The starting design was a two-helix minibinder of 70 residues, set against an MxaD family protein from Pseudomonadales.

Target sequence: MEEVTVRQTFPHAAAKVWQITGDFGGLKNWLPGVVSCTVQGEGARDQGGNALRVVQLLDGSVARESLESFDATRMHYVYAIKEAKGFSPEQQFSASFQVSPLAPDGCEVIWIARFSVPGDLSQEKIDKARQRVVQMYQFFLGHLATVL

Starting binder sequence: DDEEFFDFLDYLRVLFVLSYPEIMARVAKKIKKLEKSGDISKKEKKAKISVLKSYASAFKSFMKSVKEDQ

All structures here were computed, and each effect on binding was a prediction drawn from the modelled interface, never a measurement.

The binder's first helix made most of the contacts. Its Phe5 lay among the target's Gln91, Val117, Pro118 and Leu121, and its Phe8 among Ile81, Ala84, Gly86 and Phe87. Binder residues Leu9, Leu12 and Phe16 followed a target helix from Ala129 to Phe140, while Asp2 and Asp10 formed salt bridges with the target's Lys125 and Arg132. The second helix brought Lys48, Leu52 and Tyr55 against the target's loop at Pro11 and His12 and the helical stretch from Phe139 to Thr146.

Each variant carried one swap in the binder and was compared with the baseline, the best design up to that point.

The predicted binding outcome for V27T, with the starting design as the point of comparison, was a wash. Val27, in the first helix, only grazed the target's Thr146, and threonine did the same. The two side chains have nearly the same shape, and the added hydroxyl apparently mattered little at so marginal a contact. The baseline stayed as it was.

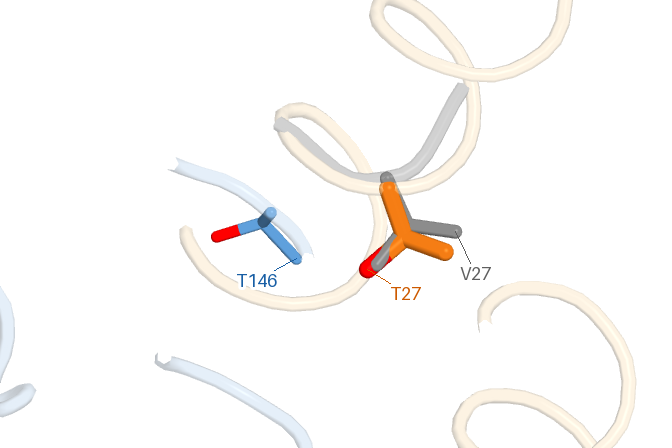
V27T beside the target's Thr146, with the old side chain in gray, the new one in orange and target residues in blue. In every panel, a dashed line is a polar contact in that particular model; the text goes by what most predictions agree on, which may be fewer bonds.

Computed for L52Q was weaker binding to the target. Leu52 had rested against the target's Ala145 and Thr146, whereas glutamine scarcely reached them. Those residues offer methyl groups, which probably suited a hydrocarbon side chain better than a polar amide. The binder's Tyr11 and Arg13 also lost hydrogen bonds to the target's Asp59 and Gln135, and the swap was dropped.

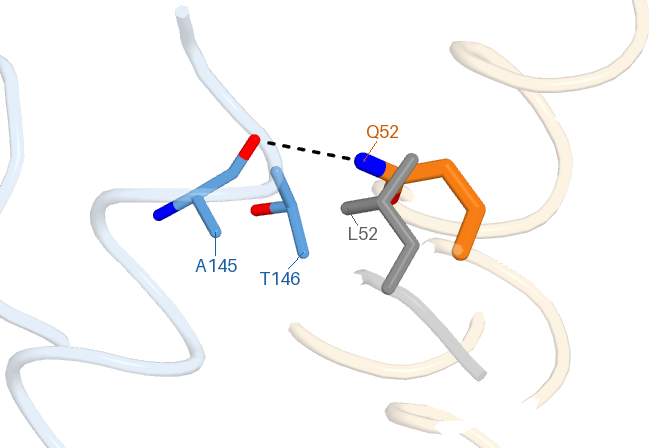
L52Q with Ala145 and Thr146 of the target.

The binder was modified through V27P, and its predicted affinity fell. Proline sat more closely against the target's Thr146 than valine had, but the binder's Tyr55 lost its hydrogen bond to the backbone of the target's Phe139. Since threonine had been tolerated here, the likely trouble was proline's effect on the helix, to which it cannot donate a backbone hydrogen bond. Valine was retained.

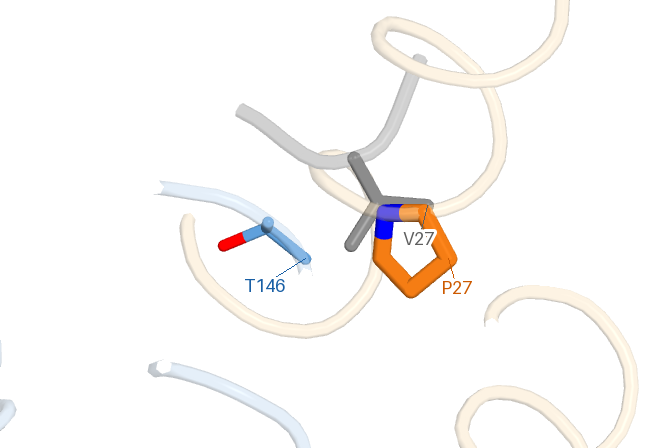
V27P next to the target's Thr146.

For F16L, the predicted outcome against the baseline was a gain. Phe16, in the first helix, had touched the target's Pro32, Met136, Phe139 and Phe140, and leucine kept only the aromatic pair. Elsewhere, the binder's Asp7 met the target's Gly86, and its Phe8 formed a backbone hydrogen bond with that glycine. A smaller side chain that was still hydrophobic may have let the helix settle more comfortably. F16L became the baseline.

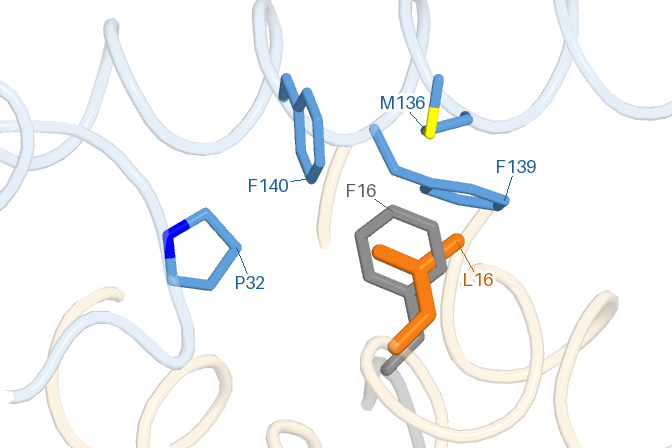
F16L among the target's Pro32, Met136, Phe139 and Phe140.

Weaker binding was computed for Y55Q. Tyr55, in the second helix, had spread across the target's Phe139, Gly142, His143 and Thr146 and hydrogen-bonded to the Phe139 backbone. Glutamine lost that bond and touched only Gly142. Glycine leaves a flat patch on a helix, and a flexible polar side chain was plausibly a poor cover for it. The swap was not kept.

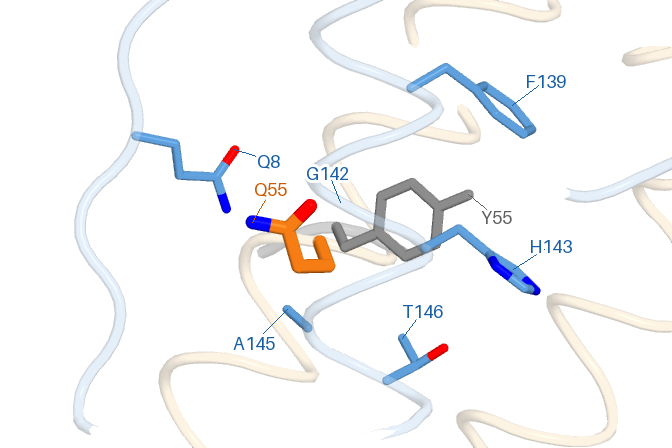
Y55Q with the target's Gln8, Phe139, Gly142, His143, Ala145 and Thr146.

With I23A, the binder's predicted affinity rose. Ile23, in the first helix, had leaned on the target's Pro32 and His143, while alanine lay against Phe139 instead. The binder's Arg26 gained a hydrogen bond to the target's Thr146, and its Tyr55 moved from Phe139 and His143 toward Gln8. Removing a branched side chain seems to have let this region reseat, and alanine also favors a helix. The baseline now carried F16L+I23A.

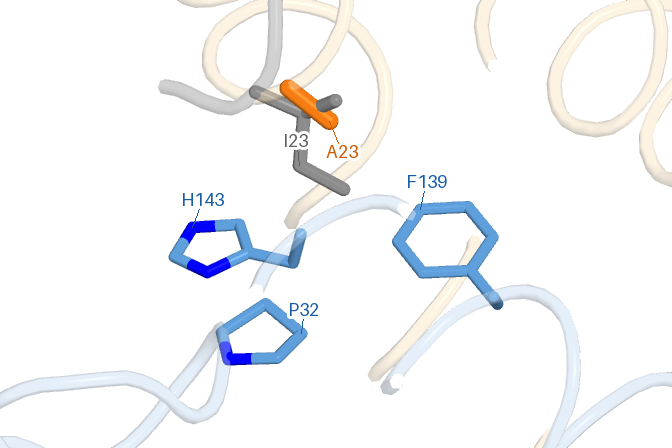
I23A near the target's Pro32, Phe139 and His143.

The predicted result of L15I was a wash. Leu15, in the first helix, had covered the target's Leu57, Leu58 and Asp59. Isoleucine kept Asp59 and traded the leucines for Gly33, while other contacts came and went along the binder. This surface appeared to accept either shape of aliphatic side chain, and leucine stayed.

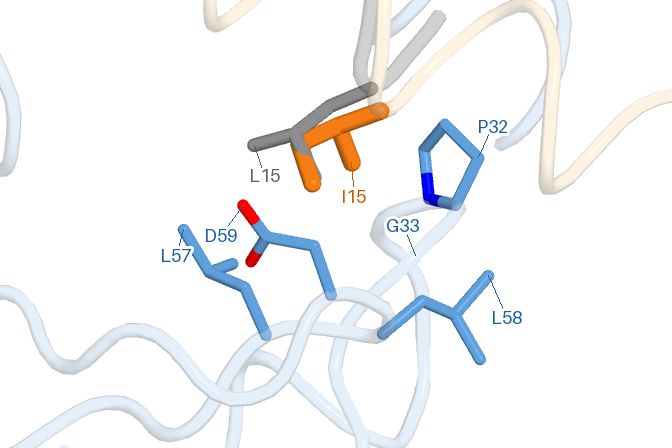
L15I with the target's Pro32, Gly33, Leu57, Leu58 and Asp59.

The calculation for L52R gave much weaker binding. Arginine still touched the target's Thr146 and even hydrogen-bonded to its backbone, but it gave up leucine's contact with Ala145. The binder's Arg26 also lost its own hydrogen bond to Thr146. As with glutamine, a polar end group seemed a poor substitute for compact nonpolar packing, and the variant was discarded.

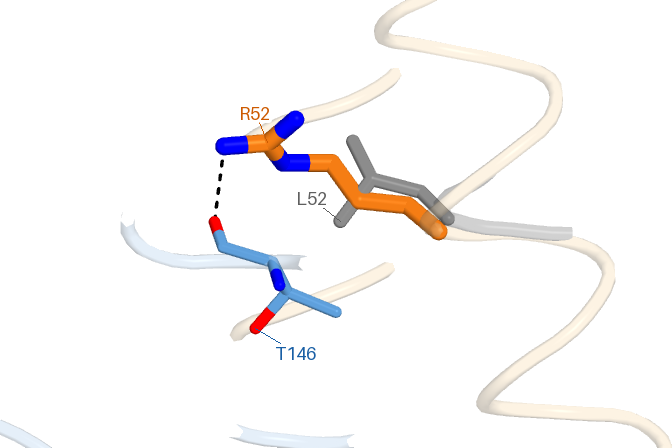
L52R at the target's Thr146, with the old binder laid onto the new pose.

When the binder received S65N, its predicted affinity held steady. Ser65, late in the second helix, had hydrogen-bonded to the target's Gln135, and asparagine simply lay against that residue. The bond was probably worth little, as is common where water can take a partner's place. The baseline was unchanged.

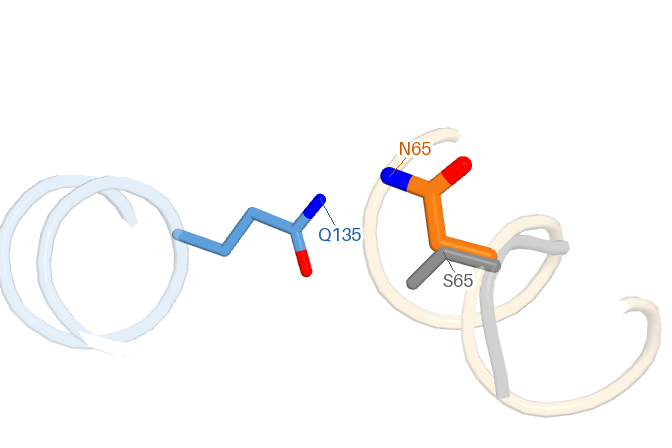
S65N alongside the target's Gln135.

Relative to the baseline, the predicted outcome for L9D was a large loss. Leu9 had nestled against the target's Ala129 and Arg132. Aspartate formed salt bridges with Lys128 and Arg132, but it left Ala129 and the whole binder shifted, with its Asp2 coming away from the target's Leu121 and Lys125. Despite the positive charges nearby, this spot seemed to need a well-fitted nonpolar side chain. The swap was rejected.

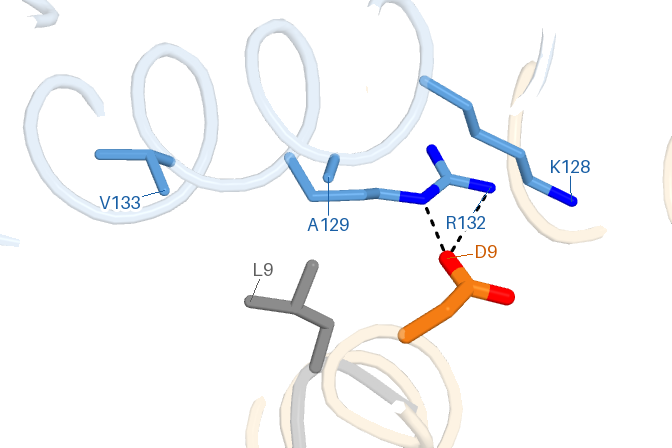
L9D amid the target's Lys128, Ala129, Arg132 and Val133.

Computed for F8I was far weaker binding. The ring of Phe8 had spanned the target's Ile81, Ala84, Gly86 and Phe87, and its backbone had bonded to Gly86. Isoleucine reached only Phe87, and the backbone bond disappeared. Hydrophobic character alone was evidently not enough, and the site probably called for the reach and flat face of a ring. Phenylalanine was retained.

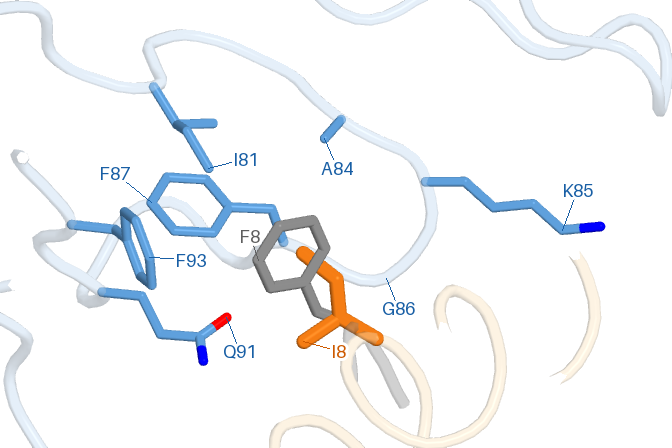
F8I with the target's Ile81, Ala84, Lys85, Gly86, Phe87, Gln91 and Phe93.

The swap F59K lowered the binder's predicted affinity. Phe59, in the second helix, had covered the target's Phe139 and Gly142, and lysine held on to Phe139 alone. Its slender chain presumably could not replace an aromatic face, and its charge found no partner. The binder's Phe5 also lost a hydrogen bond to the target's Gln91. The baseline stood.

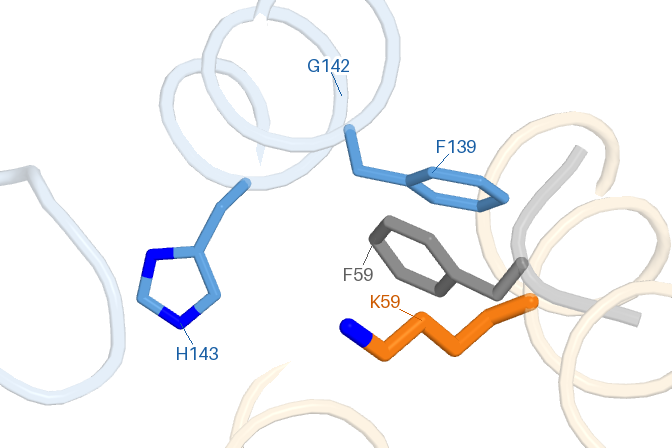
F59K facing the target's Phe139, Gly142 and His143.

For K48F, the predicted binding outcome was a large loss. Lys48, in the second helix, had lain against the target's His12, but with phenylalanine there the binder could not be placed reliably, so no new contacts could explain the result. A rigid ring may have been awkward where a flexible, water-loving chain had served. Lysine stayed.

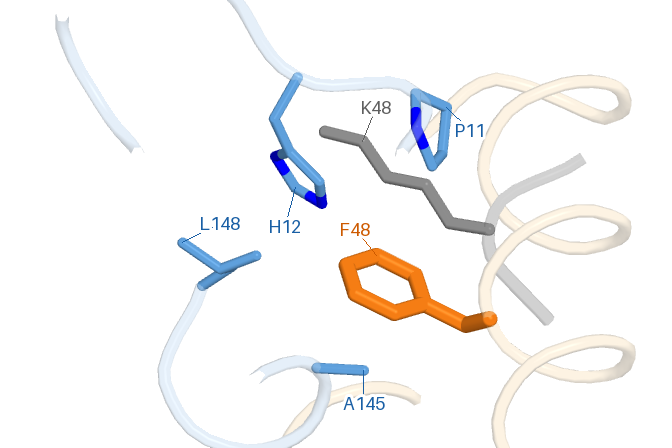
K48F, laid onto the earlier design's pose, with the target's Pro11, His12, Ala145 and Leu148.

Much weaker binding was computed for L52P. Here too, no trustworthy arrangement of the complex emerged. Proline probably both disturbed the second helix and removed leucine's packing against the target's Ala145 and Thr146, the patch that glutamine and arginine had also covered poorly. The variant was set aside.

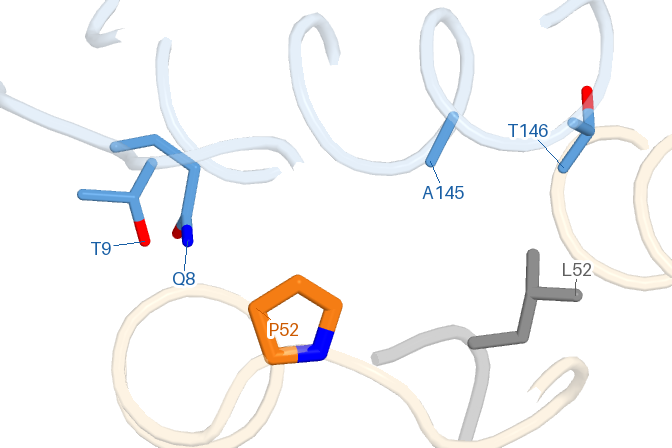
L52P, laid onto the earlier design's pose, near the target's Gln8, Thr9, Ala145 and Thr146.

The binder was altered by Y55V, and its predicted affinity rose. In this baseline, Tyr55 hydrogen-bonded to the target's Gln8 and also touched Phe10, Gly142 and Ala145. Valine kept only Gly142, while the binder's Lys48 gained contact with the target's Pro11. Glutamine had likewise touched only Gly142 yet fared worse, so contacts alone did not explain the difference. A compact nonpolar group may have suited the flat patch better, although the two swaps were made on different baselines. F16L+I23A+Y55V was carried forward.

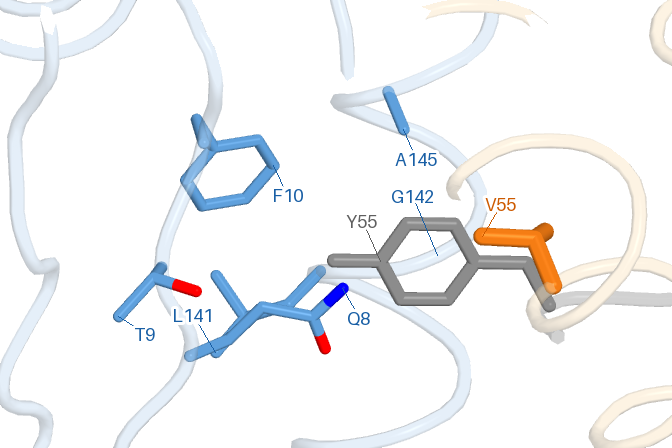
Y55V with the target's Gln8, Thr9, Phe10, Leu141, Gly142 and Ala145.

Compared with this baseline, L9F was a predicted loss. Phenylalanine kept leucine's contacts with the target's Ala129 and Arg132 and added Phe115 and Val133, while the binder's Glu22 lost a hydrogen bond to the target's His143. The ring may have been too bulky for the helix to sit as before. Taken with L9D, this suggested that both size and nonpolar character mattered, and leucine remained.

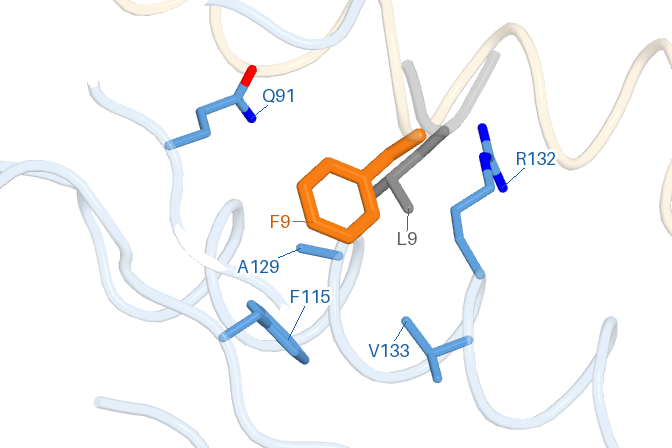
L9F among the target's Gln91, Phe115, Ala129, Arg132 and Val133.

Computed for D69R was much weaker binding. Asp69, near the binder's C-terminus, had only brushed the target's Arg132, and arginine made no lasting contact at all. So slight a contact hardly accounted for the drop. Charge acts at a distance, however, and turning a negative residue positive near Arg132 plausibly replaced attraction with repulsion. Aspartate was kept.

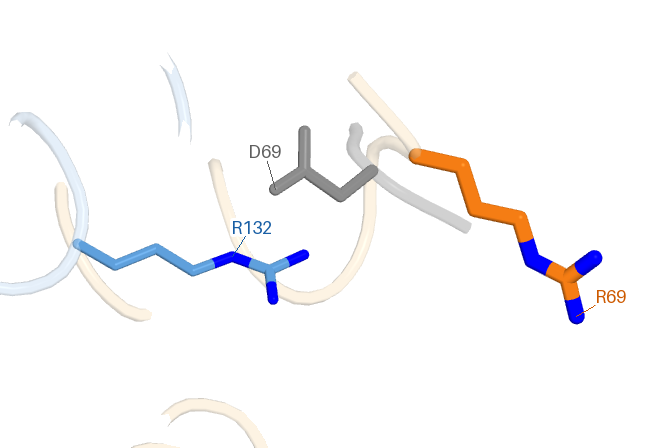
D69R and the target's Arg132.

L15I was made again, now with Val55 present, and predicted affinity held steady. Leucine had touched the target's Leu57 and Leu58, whereas isoleucine touched Leu57 and Asp59. The binder's Asp69 gained a salt bridge with the target's Arg132, with no evident net benefit. The position again appeared indifferent to the choice of isomer, and the baseline was left alone.

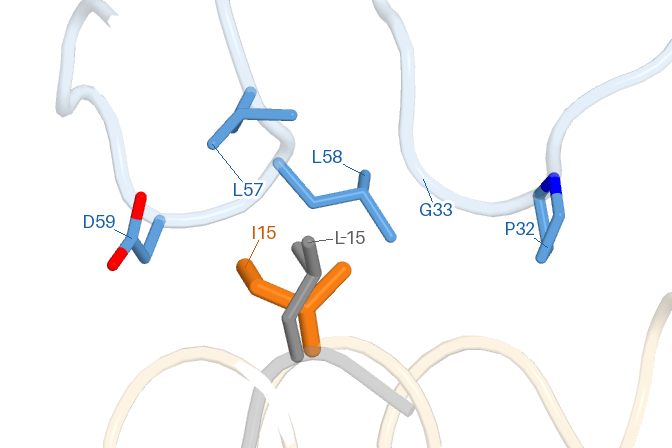
L15I on the newer baseline, with the target's Pro32, Gly33, Leu57, Leu58 and Asp59.

The predicted binding outcome for S19Y was a wash. Ser19, in the first helix, had made only glancing contact with the target's Pro32, Gly33, Leu58 and Phe139. Tyrosine settled against Pro32, Gly33, Leu58 and His143 and hydrogen-bonded to the histidine, but the binder's Glu22 lost its bond to that same residue. One bond seems merely to have replaced another, and the added packing brought no clear return. Serine was retained.

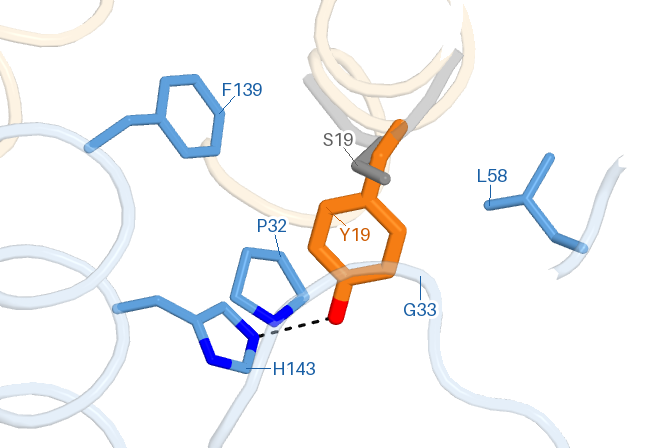
S19Y with the target's Pro32, Gly33, Leu58, Phe139 and His143.

The best design overall was therefore F16L+I23A+Y55V. It was predicted to bind far better than the starting design, and its interface was modelled with confidence.

Final binder sequence: DDEEFFDFLDYLRVLLVLSYPEAMARVAKKIKKLEKSGDISKKEKKAKISVLKSVASAFKSFMKSVKEDQ

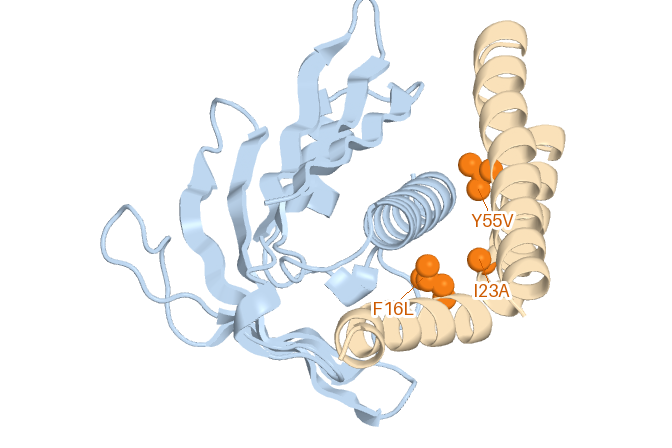
The whole final complex, with the target in pale blue, the binder in pale orange and the side chains that differ from the start as orange spheres.

For this target, the predictions favored a nonpolar face with carefully matched side-chain sizes. On the binder's first helix, they favored an aromatic ring at position 8, against the target's Ile81 to Phe87 region, and leucine at position 9, against Ala129 and Arg132. On the second helix, they favored leucine at 52 over the target's Ala145 and Thr146, and phenylalanine at 59 over Phe139 and Gly142. The binder's Phe5, Phe6 and Leu12 and the salt bridges from its Asp2 and Asp10 were also part of the final interface, but no swap tested them.

Around the target's Phe139, Phe140 and Gly142, the predictions preferred smaller nonpolar side chains at three binder positions: leucine at 16, alanine at 23 and valine at 55. They also favored keeping lysine at 48, beside the target's His12, and aspartate at 69, near its Arg132. Binder positions 15, 27 and 65 tolerated conservative swaps, and position 19 accepted even tyrosine, all without predicted gain.

The predictions weighed against proline within the helices, polar or charged groups at binder positions 9, 52 and 59, glutamine at 55, phenylalanine at 9 or 48, and a positive charge at 69. Added salt bridges, hydrogen bonds or packing did not by themselves improve predicted binding, and every swap that did improve it made a side chain smaller while leaving it nonpolar.